Scientist: How does a binder cover exposed greasy side chains while also satisfying the charges around them? That is the problem at this site on nitrogen regulatory protein P-II from Thiomicrospira.

The target sequence is MDNLCNQKLVQIITSNILDTRIKKIFKKLAINSYTNLSVNGEGDSGLQSGHFDADSNVMFMVMVSEAKFEPLIAELNRDIEKGYHHFVFSLNAEVHSPKKCRPGTK

The starting 88-residue minibinder is MSKKEKKRRRIRAQQRAAKAAAAVLIDQDLDPGDEEVQRKRAASREVLYGLARGALGPEFESMHVDPNDPVQLAHLLQLVMERLVRMQ

Predicted complex (target, then binder):
Amino acid sequence: MDNLCNQKLVQIITSNILDTRIKKIFKKLAINSYTNLSVNGEGDSGLQSGHFDADSNVMFMVMVSEAKFEPLIAELNRDIEKGYHHFVFSLNAEVHSPKKCRPGTK
Amino acid sequence: MSKKEKKRRRIRAQQRAAKAAAAVLIDQDLDPGDEEVQRKRAASREVLYGLARGALGPEFESMHVDPNDPVQLAHLLQLVMERLVRMQ
Repeated sequence: MDNLCNQKLVQIITSNILDTRIKKIFKKLAINSYTNLSVNGEGDSGLQSGHFDADSNVMFMVMVSEAKFEPLIAELNRDIEKGYHHFVFSLNAEVHSPKKCRPGTK
Repeated sequence: MSKKEKKRRRIRAQQRAAKAAAAVLIDQDLDPGDEEVQRKRAASREVLYGLARGALGPEFESMHVDPNDPVQLAHLLQLVMERLVRMQ
């Protein structure tokens, strides 16, 4: 049983040209709520200013329950093992928006 | 139209072409035995290779990309897209 007040925030950074692969994984796992941002790739080489409509990278941010977390990571790792460059990490997240999840409510 | 504006429009058109080629070449839902799919892939590879010659020049000529390996095509597309973004 998933605890809606404690979830995993999964962040996926990948190439713009691979965004459809990520969306298909989400669809396969019935993950319907996510946010994506166009980002400029910036390692130690600098950030290109002013190019907001031509970013080469996208970041996906998705909140998933524990039940969907392992399958999601497995699908992403399968892609990575094929050679598709996805940078994937996760954080434990406390969800506060529902009233039942706020501190001091019982 | 200024030279700078013409360059920006050409680069944006090239970026759209690269994205369209990616949709055909990297999409694993397409049936590789279907003749129409094979024709679409061949046409998209020609577009990709033209973009790569223009954006990467000698760097592309030294690469040995397997035309039937979607991962290698994706890596080429990523490099082309990154170069086009930096040319803006």

Colleague: Every structure and outcome here comes from computation, not from an experiment. Binder helices 1 and 4 lie against target I17 and Y84. Around them, binder K19 pairs with target D19, and the binder's loop residues D27 and D29 pair with target K24. Each step edits the parent, meaning the best binder so far.

Scientist: What does I26Y do, in helix 1?

Colleague: It is predicted to impair binding. Binder I26 rests against target R21 and Y84, and with tyrosine there the binder has no reliable placement. The ring may be too bulky for that space.

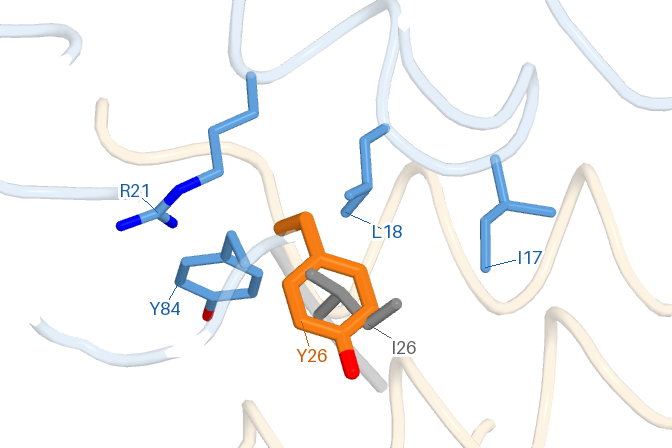
I26Y is shown with the old side chain gray, the new one orange, and target I17, L18, R21 and Y84 blue. Dashes in these pictures mark polar contacts in a single prediction; only those that persist from model to model count as bonds in the text.

Scientist: And Q28D+V71P+V85E+Q88A?

Colleague: Predicted affinity is about level, so the parent stays. Binder D28 forms salt bridges with target R21 and K82, which glutamine only grazed, and P71 keeps valine's contacts with target K82, G83 and Y84. However, the binder shifts, E85 gives up valine's packing on target A54, and binder H75 loses its hydrogen bond to the target G83 backbone. Gains and losses may cancel.

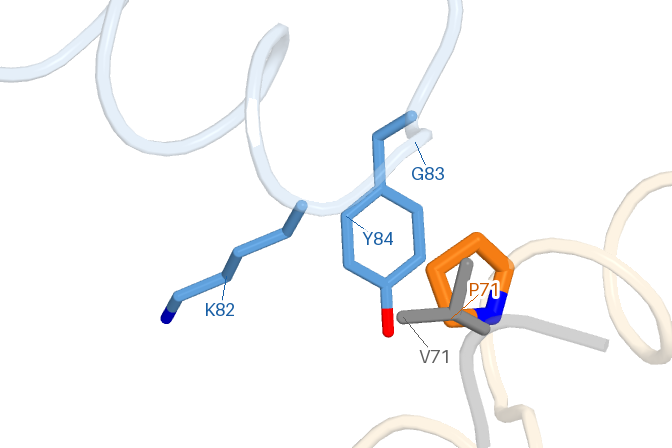
V71P is shown beside target K82, G83 and Y84.

Scientist: What about D27T+D29I+M81I+R86E?

Colleague: This is expected to be a far weaker binder, and its position on the target is uncertain. The step removes both acids that pair with target K24 and changes the methionine lying against target S56. Losing the salt bridges is a plausible cause, though no edit is isolated.

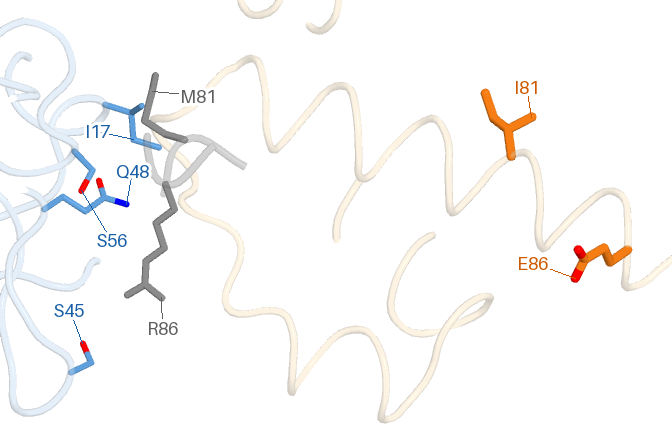
M81I and R86E are overlaid on the parent's pose near target I17, Q48 and S56.

Scientist: How does Q28I+D29Q+L77F+Q88H fare?

Colleague: Predicted affinity falls steeply. D29Q removes a charge facing target K24, while L77F puts a ring where leucine meets target I17. Either could matter, but there is no trustworthy model of the complex to inspect.

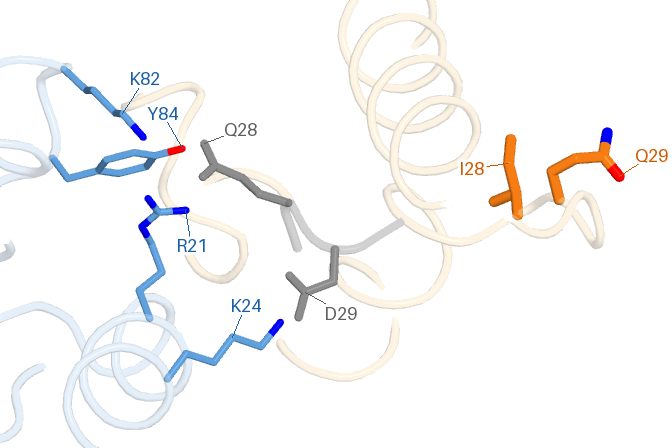
D29Q and Q28I are overlaid on the parent's pose near target R21, K24, K82 and Y84.

Scientist: What happens with I26K?

Colleague: It is predicted to bind much worse, with no settled arrangement. Lysine brings a positive charge to where isoleucine packs against target R21 and Y84, so repulsion from the arginine may compound a loss of hydrophobic contact.

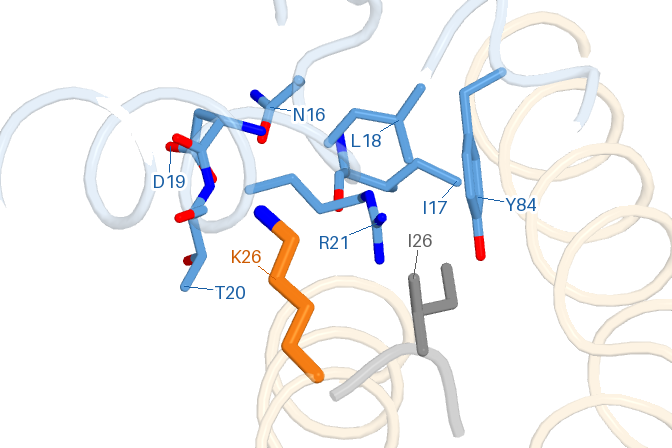
I26K is overlaid on the parent's pose near target I17, R21 and Y84.

Scientist: And L77A, in helix 4?

Colleague: It is predicted to improve binding greatly, and this becomes the parent. Alanine still touches target I17, as leucine did. Elsewhere, binder V85 gains contact with target D55, while binder K19 loses its hydrogen bond to the target N16 backbone. Those changes hardly explain so large an effect, but a smaller side chain may let the helix sit more comfortably over target I17.

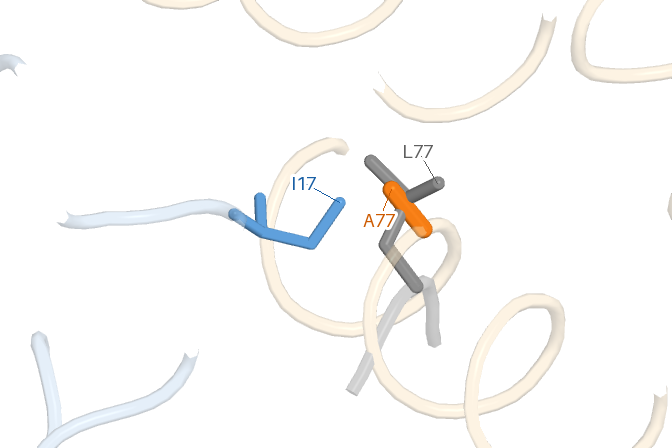
L77A is shown beside target I17.

Scientist: What comes of I26E+A74M+A77I+Q78S?

Colleague: Predicted affinity drops sharply, and the binder cannot be placed with confidence. In the parent, these positions cover target R21, Y84, I17 and S15. The step makes a hydrophobic position charged, enlarges both alanines and shortens the glutamine, so the harm could have several sources.

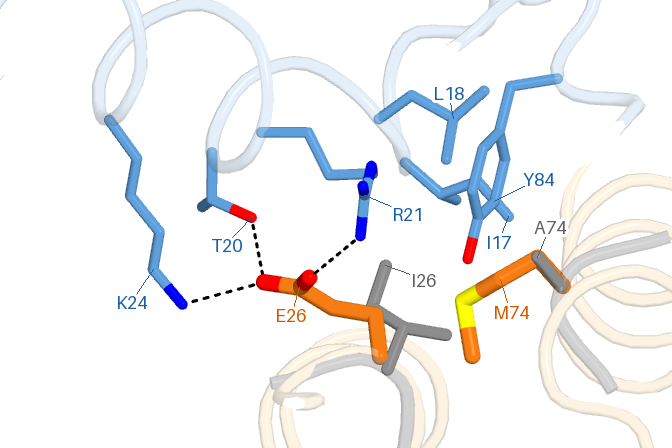
I26E and A74M are shown near target I17, L18, R21 and Y84.

Scientist: What about Q28A+V71Y+V85Y+Q88H?

Colleague: A much weaker binder is expected. Binder V71 fits against target K82, G83 and Y84, and binder V85 against target D53 and D55. Tyrosines might crowd those surfaces, though the variant's geometry is too uncertain to tell.

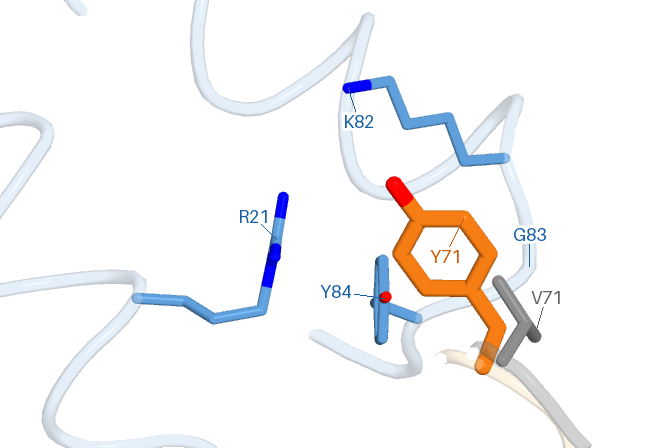
V71Y is overlaid on the parent's pose near target R21, K82, G83 and Y84.

Scientist: And Q78E?

Colleague: Predicted binding is essentially unchanged, so the edit is not kept. Glutamate preserves glutamine's packing against target S15 and I17 and adds a hydrogen bond to target H85. The binder shifts, however, and its I26 loses a backbone hydrogen bond to target R21, perhaps offsetting the gain.

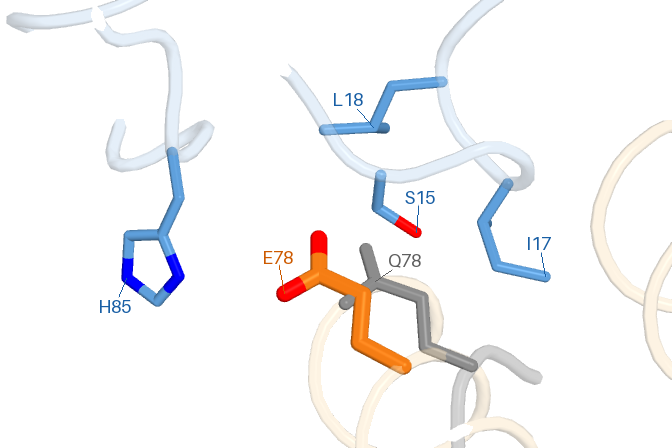
Q78E is shown with target S15, I17, L18 and H85.

Scientist: How does K19N+D27Y+A77V+V85M compare?

Colleague: It is predicted to impair binding severely, leaving no dependable pose. The binder gives up the charges that pair with target D19 and K24, and adds bulk where its A77 meets target I17 and its V85 meets target D53 and D55. Their separate effects cannot be told apart.

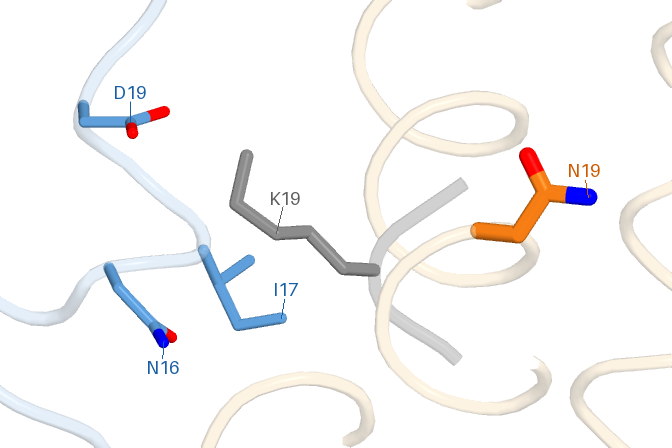
K19N is overlaid on the parent's pose near target N16, I17 and D19.

Scientist: What does A18L do, in helix 1?

Colleague: Predicted affinity rises, and the edit joins L77A in the parent. Alanine scarcely reaches target I17, whereas leucine packs against it, probably burying more of that greasy side chain. Binder I26 also gains contact with target L18, and binder Q28 gains a hydrogen bond to target Y84.

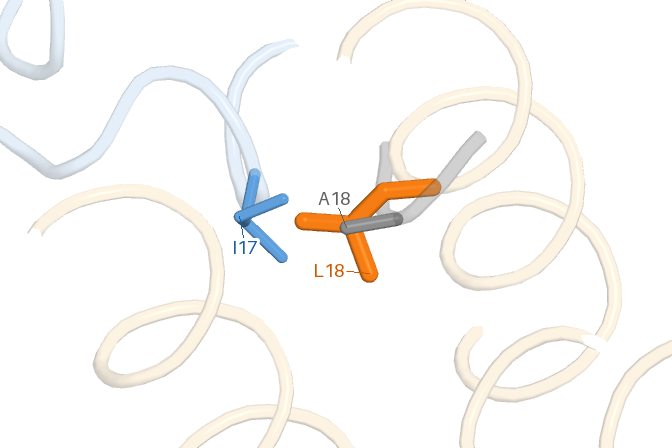
A18L is shown beside target I17.

Scientist: And A22W+D27R+Q28Y+A77Y?

Colleague: That variant is predicted to bind far worse, and no convincing complex emerges. Large rings replace the alanines touching target I17, arginine replaces an acid paired with target K24, and the glutamine bonded to target R21 and Y84 is gone. Crowding and charge repulsion are both plausible.

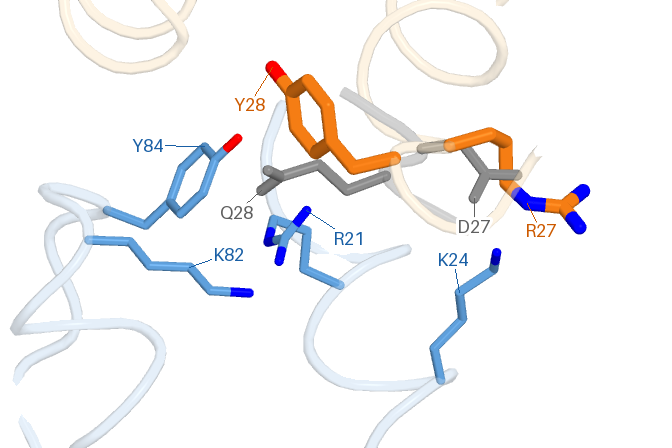
Q28Y and D27R are overlaid on the parent's pose near target R21, K24, K82 and Y84.

Scientist: What about A74W, in helix 4?

Colleague: It is expected to be a weaker binder. Alanine touches only target Y84, while tryptophan also reaches target S15, I17, L18 and H85. Yet binder A22 and A77 both lose contact with target I17. The ring seems to prop the surfaces apart, making its own contacts at its neighbours' expense.

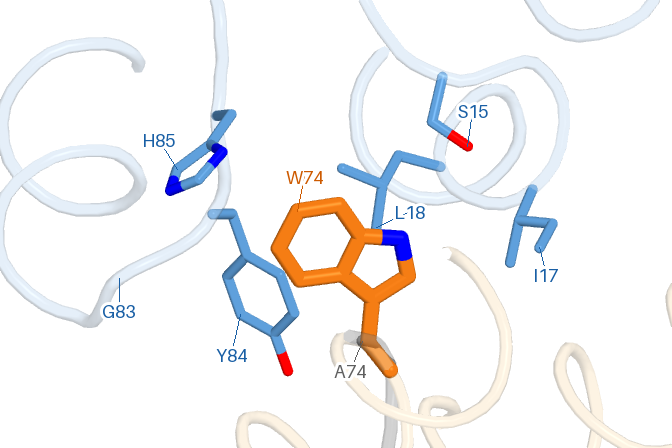
A74W is shown among target S15, I17, L18, Y84 and H85.

Scientist: And M81S, further along that helix?

Colleague: Predicted affinity falls. Serine still touches target I17, as methionine does in the parent, and binder K19 trades packing on target N16 for a hydrogen bond to its backbone. The contacts offer little explanation, though a small polar side chain probably shields isoleucine less well.

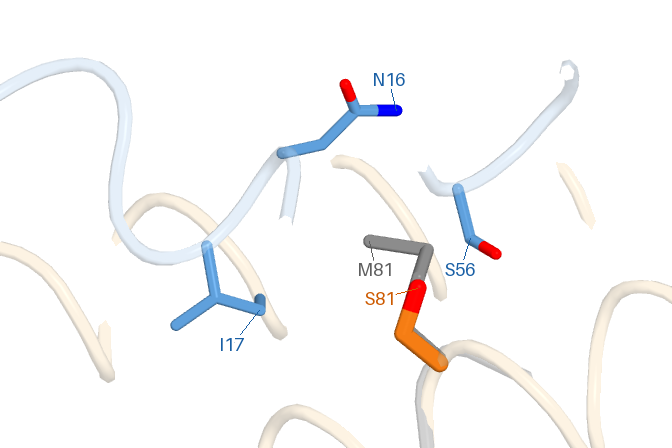
M81S is shown with target N16, I17 and S56.

Scientist: What happens with L18V+A23L+Q28D+Q78E?

Colleague: It is predicted to bind better, and all four edits enter the parent. Binder D28 replaces glutamine's hydrogen bonds to target R21 and Y84 with salt bridges to target R21 and K82. Binder L23 rests on target T20, which alanine only brushed. Binder E78 adds a hydrogen bond to target S15 and contact with target L18, although binder V18 now scarcely reaches target I17. Q28D and Q78E each appeared earlier in steps with no net change, so the credit belongs to the combination.

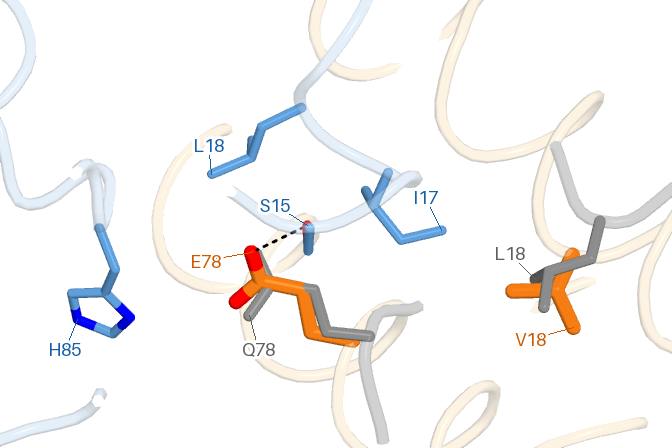
Q78E and L18V are shown with target S15, I17, L18 and H85.

Scientist: How does A74V fare?

Colleague: It is predicted to impair binding. Valine keeps alanine's contact with target Y84 and reaches target L18, but binder E78 loses its contact there. Binder V71 also leaves target K82, and binder Q88 loses a hydrogen bond to target D55. As with tryptophan, extra bulk here appears to displace other contacts.

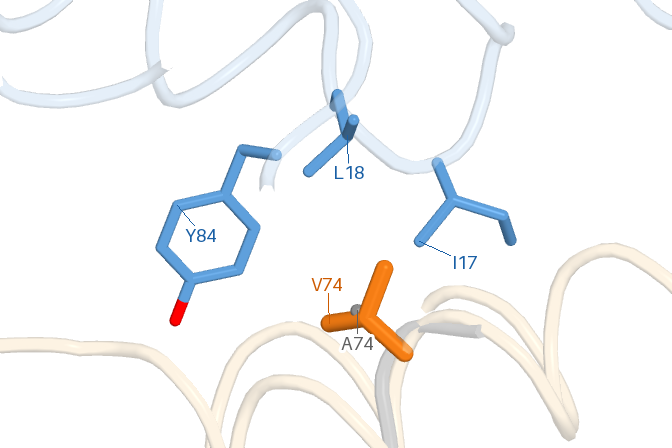
A74V is shown near target I17, L18 and Y84.

Scientist: And V71E?

Colleague: Predicted affinity falls a long way. Glutamate still meets target G83 and Y84, but loses valine's packing against target K82 and forms no salt bridge with it. Binder H75 also loses its hydrogen bond to target G83 and its contact with target H85. This spot seems to suit a compact nonpolar group, despite the nearby positive charge.

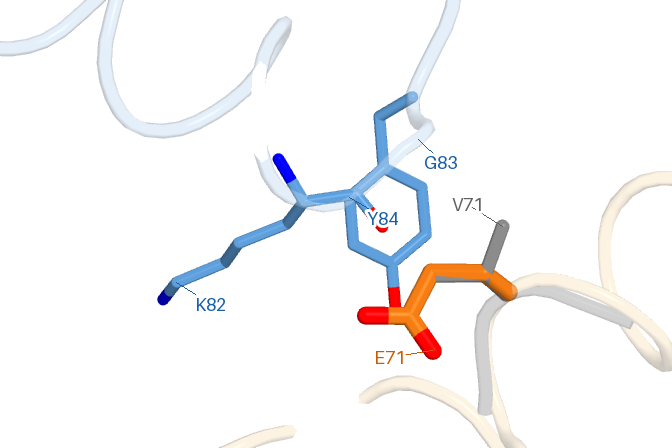
V71E is shown beside target K82, G83 and Y84.

Scientist: Which design comes out best overall?

Colleague: The one carrying A18V+A23L+Q28D+L77A+Q78E relative to the start. It is expected to be a far stronger binder than the starting design, and its interface is modelled with confidence.

Its sequence is MSKKEKKRRRIRAQQRAVKAAALVLIDDDLDPGDEEVQRKRAASREVLYGLARGALGPEFESMHVDPNDPVQLAHLAELVMERLVRMQ

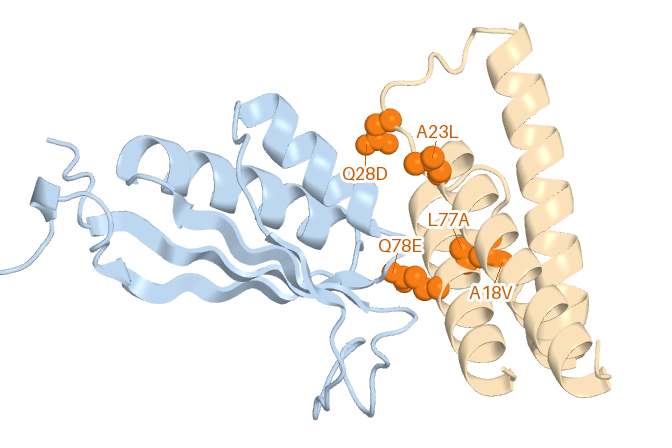
The final complex shows the target in pale blue and the binder in pale orange, with side chains that differ from the start as orange spheres.

Scientist: So what does this target want from a binder?

Colleague: The predictions favor a close hydrophobic fit around target I17 and Y84. On the binder, that means alanine at 74 and 77, valine at 71, isoleucine at 26 and methionine at 81. Leucine at 18 improves on alanine, though the best design carries valine. Binder A22, L23 and V85 add packing, but none is varied alone.

Around that core, they favor complementary polar groups: binder K19 for target D19, and acids at binder 27, 28 and 29 for target K24, R21 and K82. Support for these pairs comes from modelled contacts and combined edits. Binder H75 bonds to the target G83 backbone, and either glutamine or glutamate suits binder 78.

They disfavor bulk at binder 74 and 77, tyrosine or lysine at 26, glutamate at 71 and serine at 81. Removing the loop's acids also looks risky, since every step that does so is predicted to bind far worse.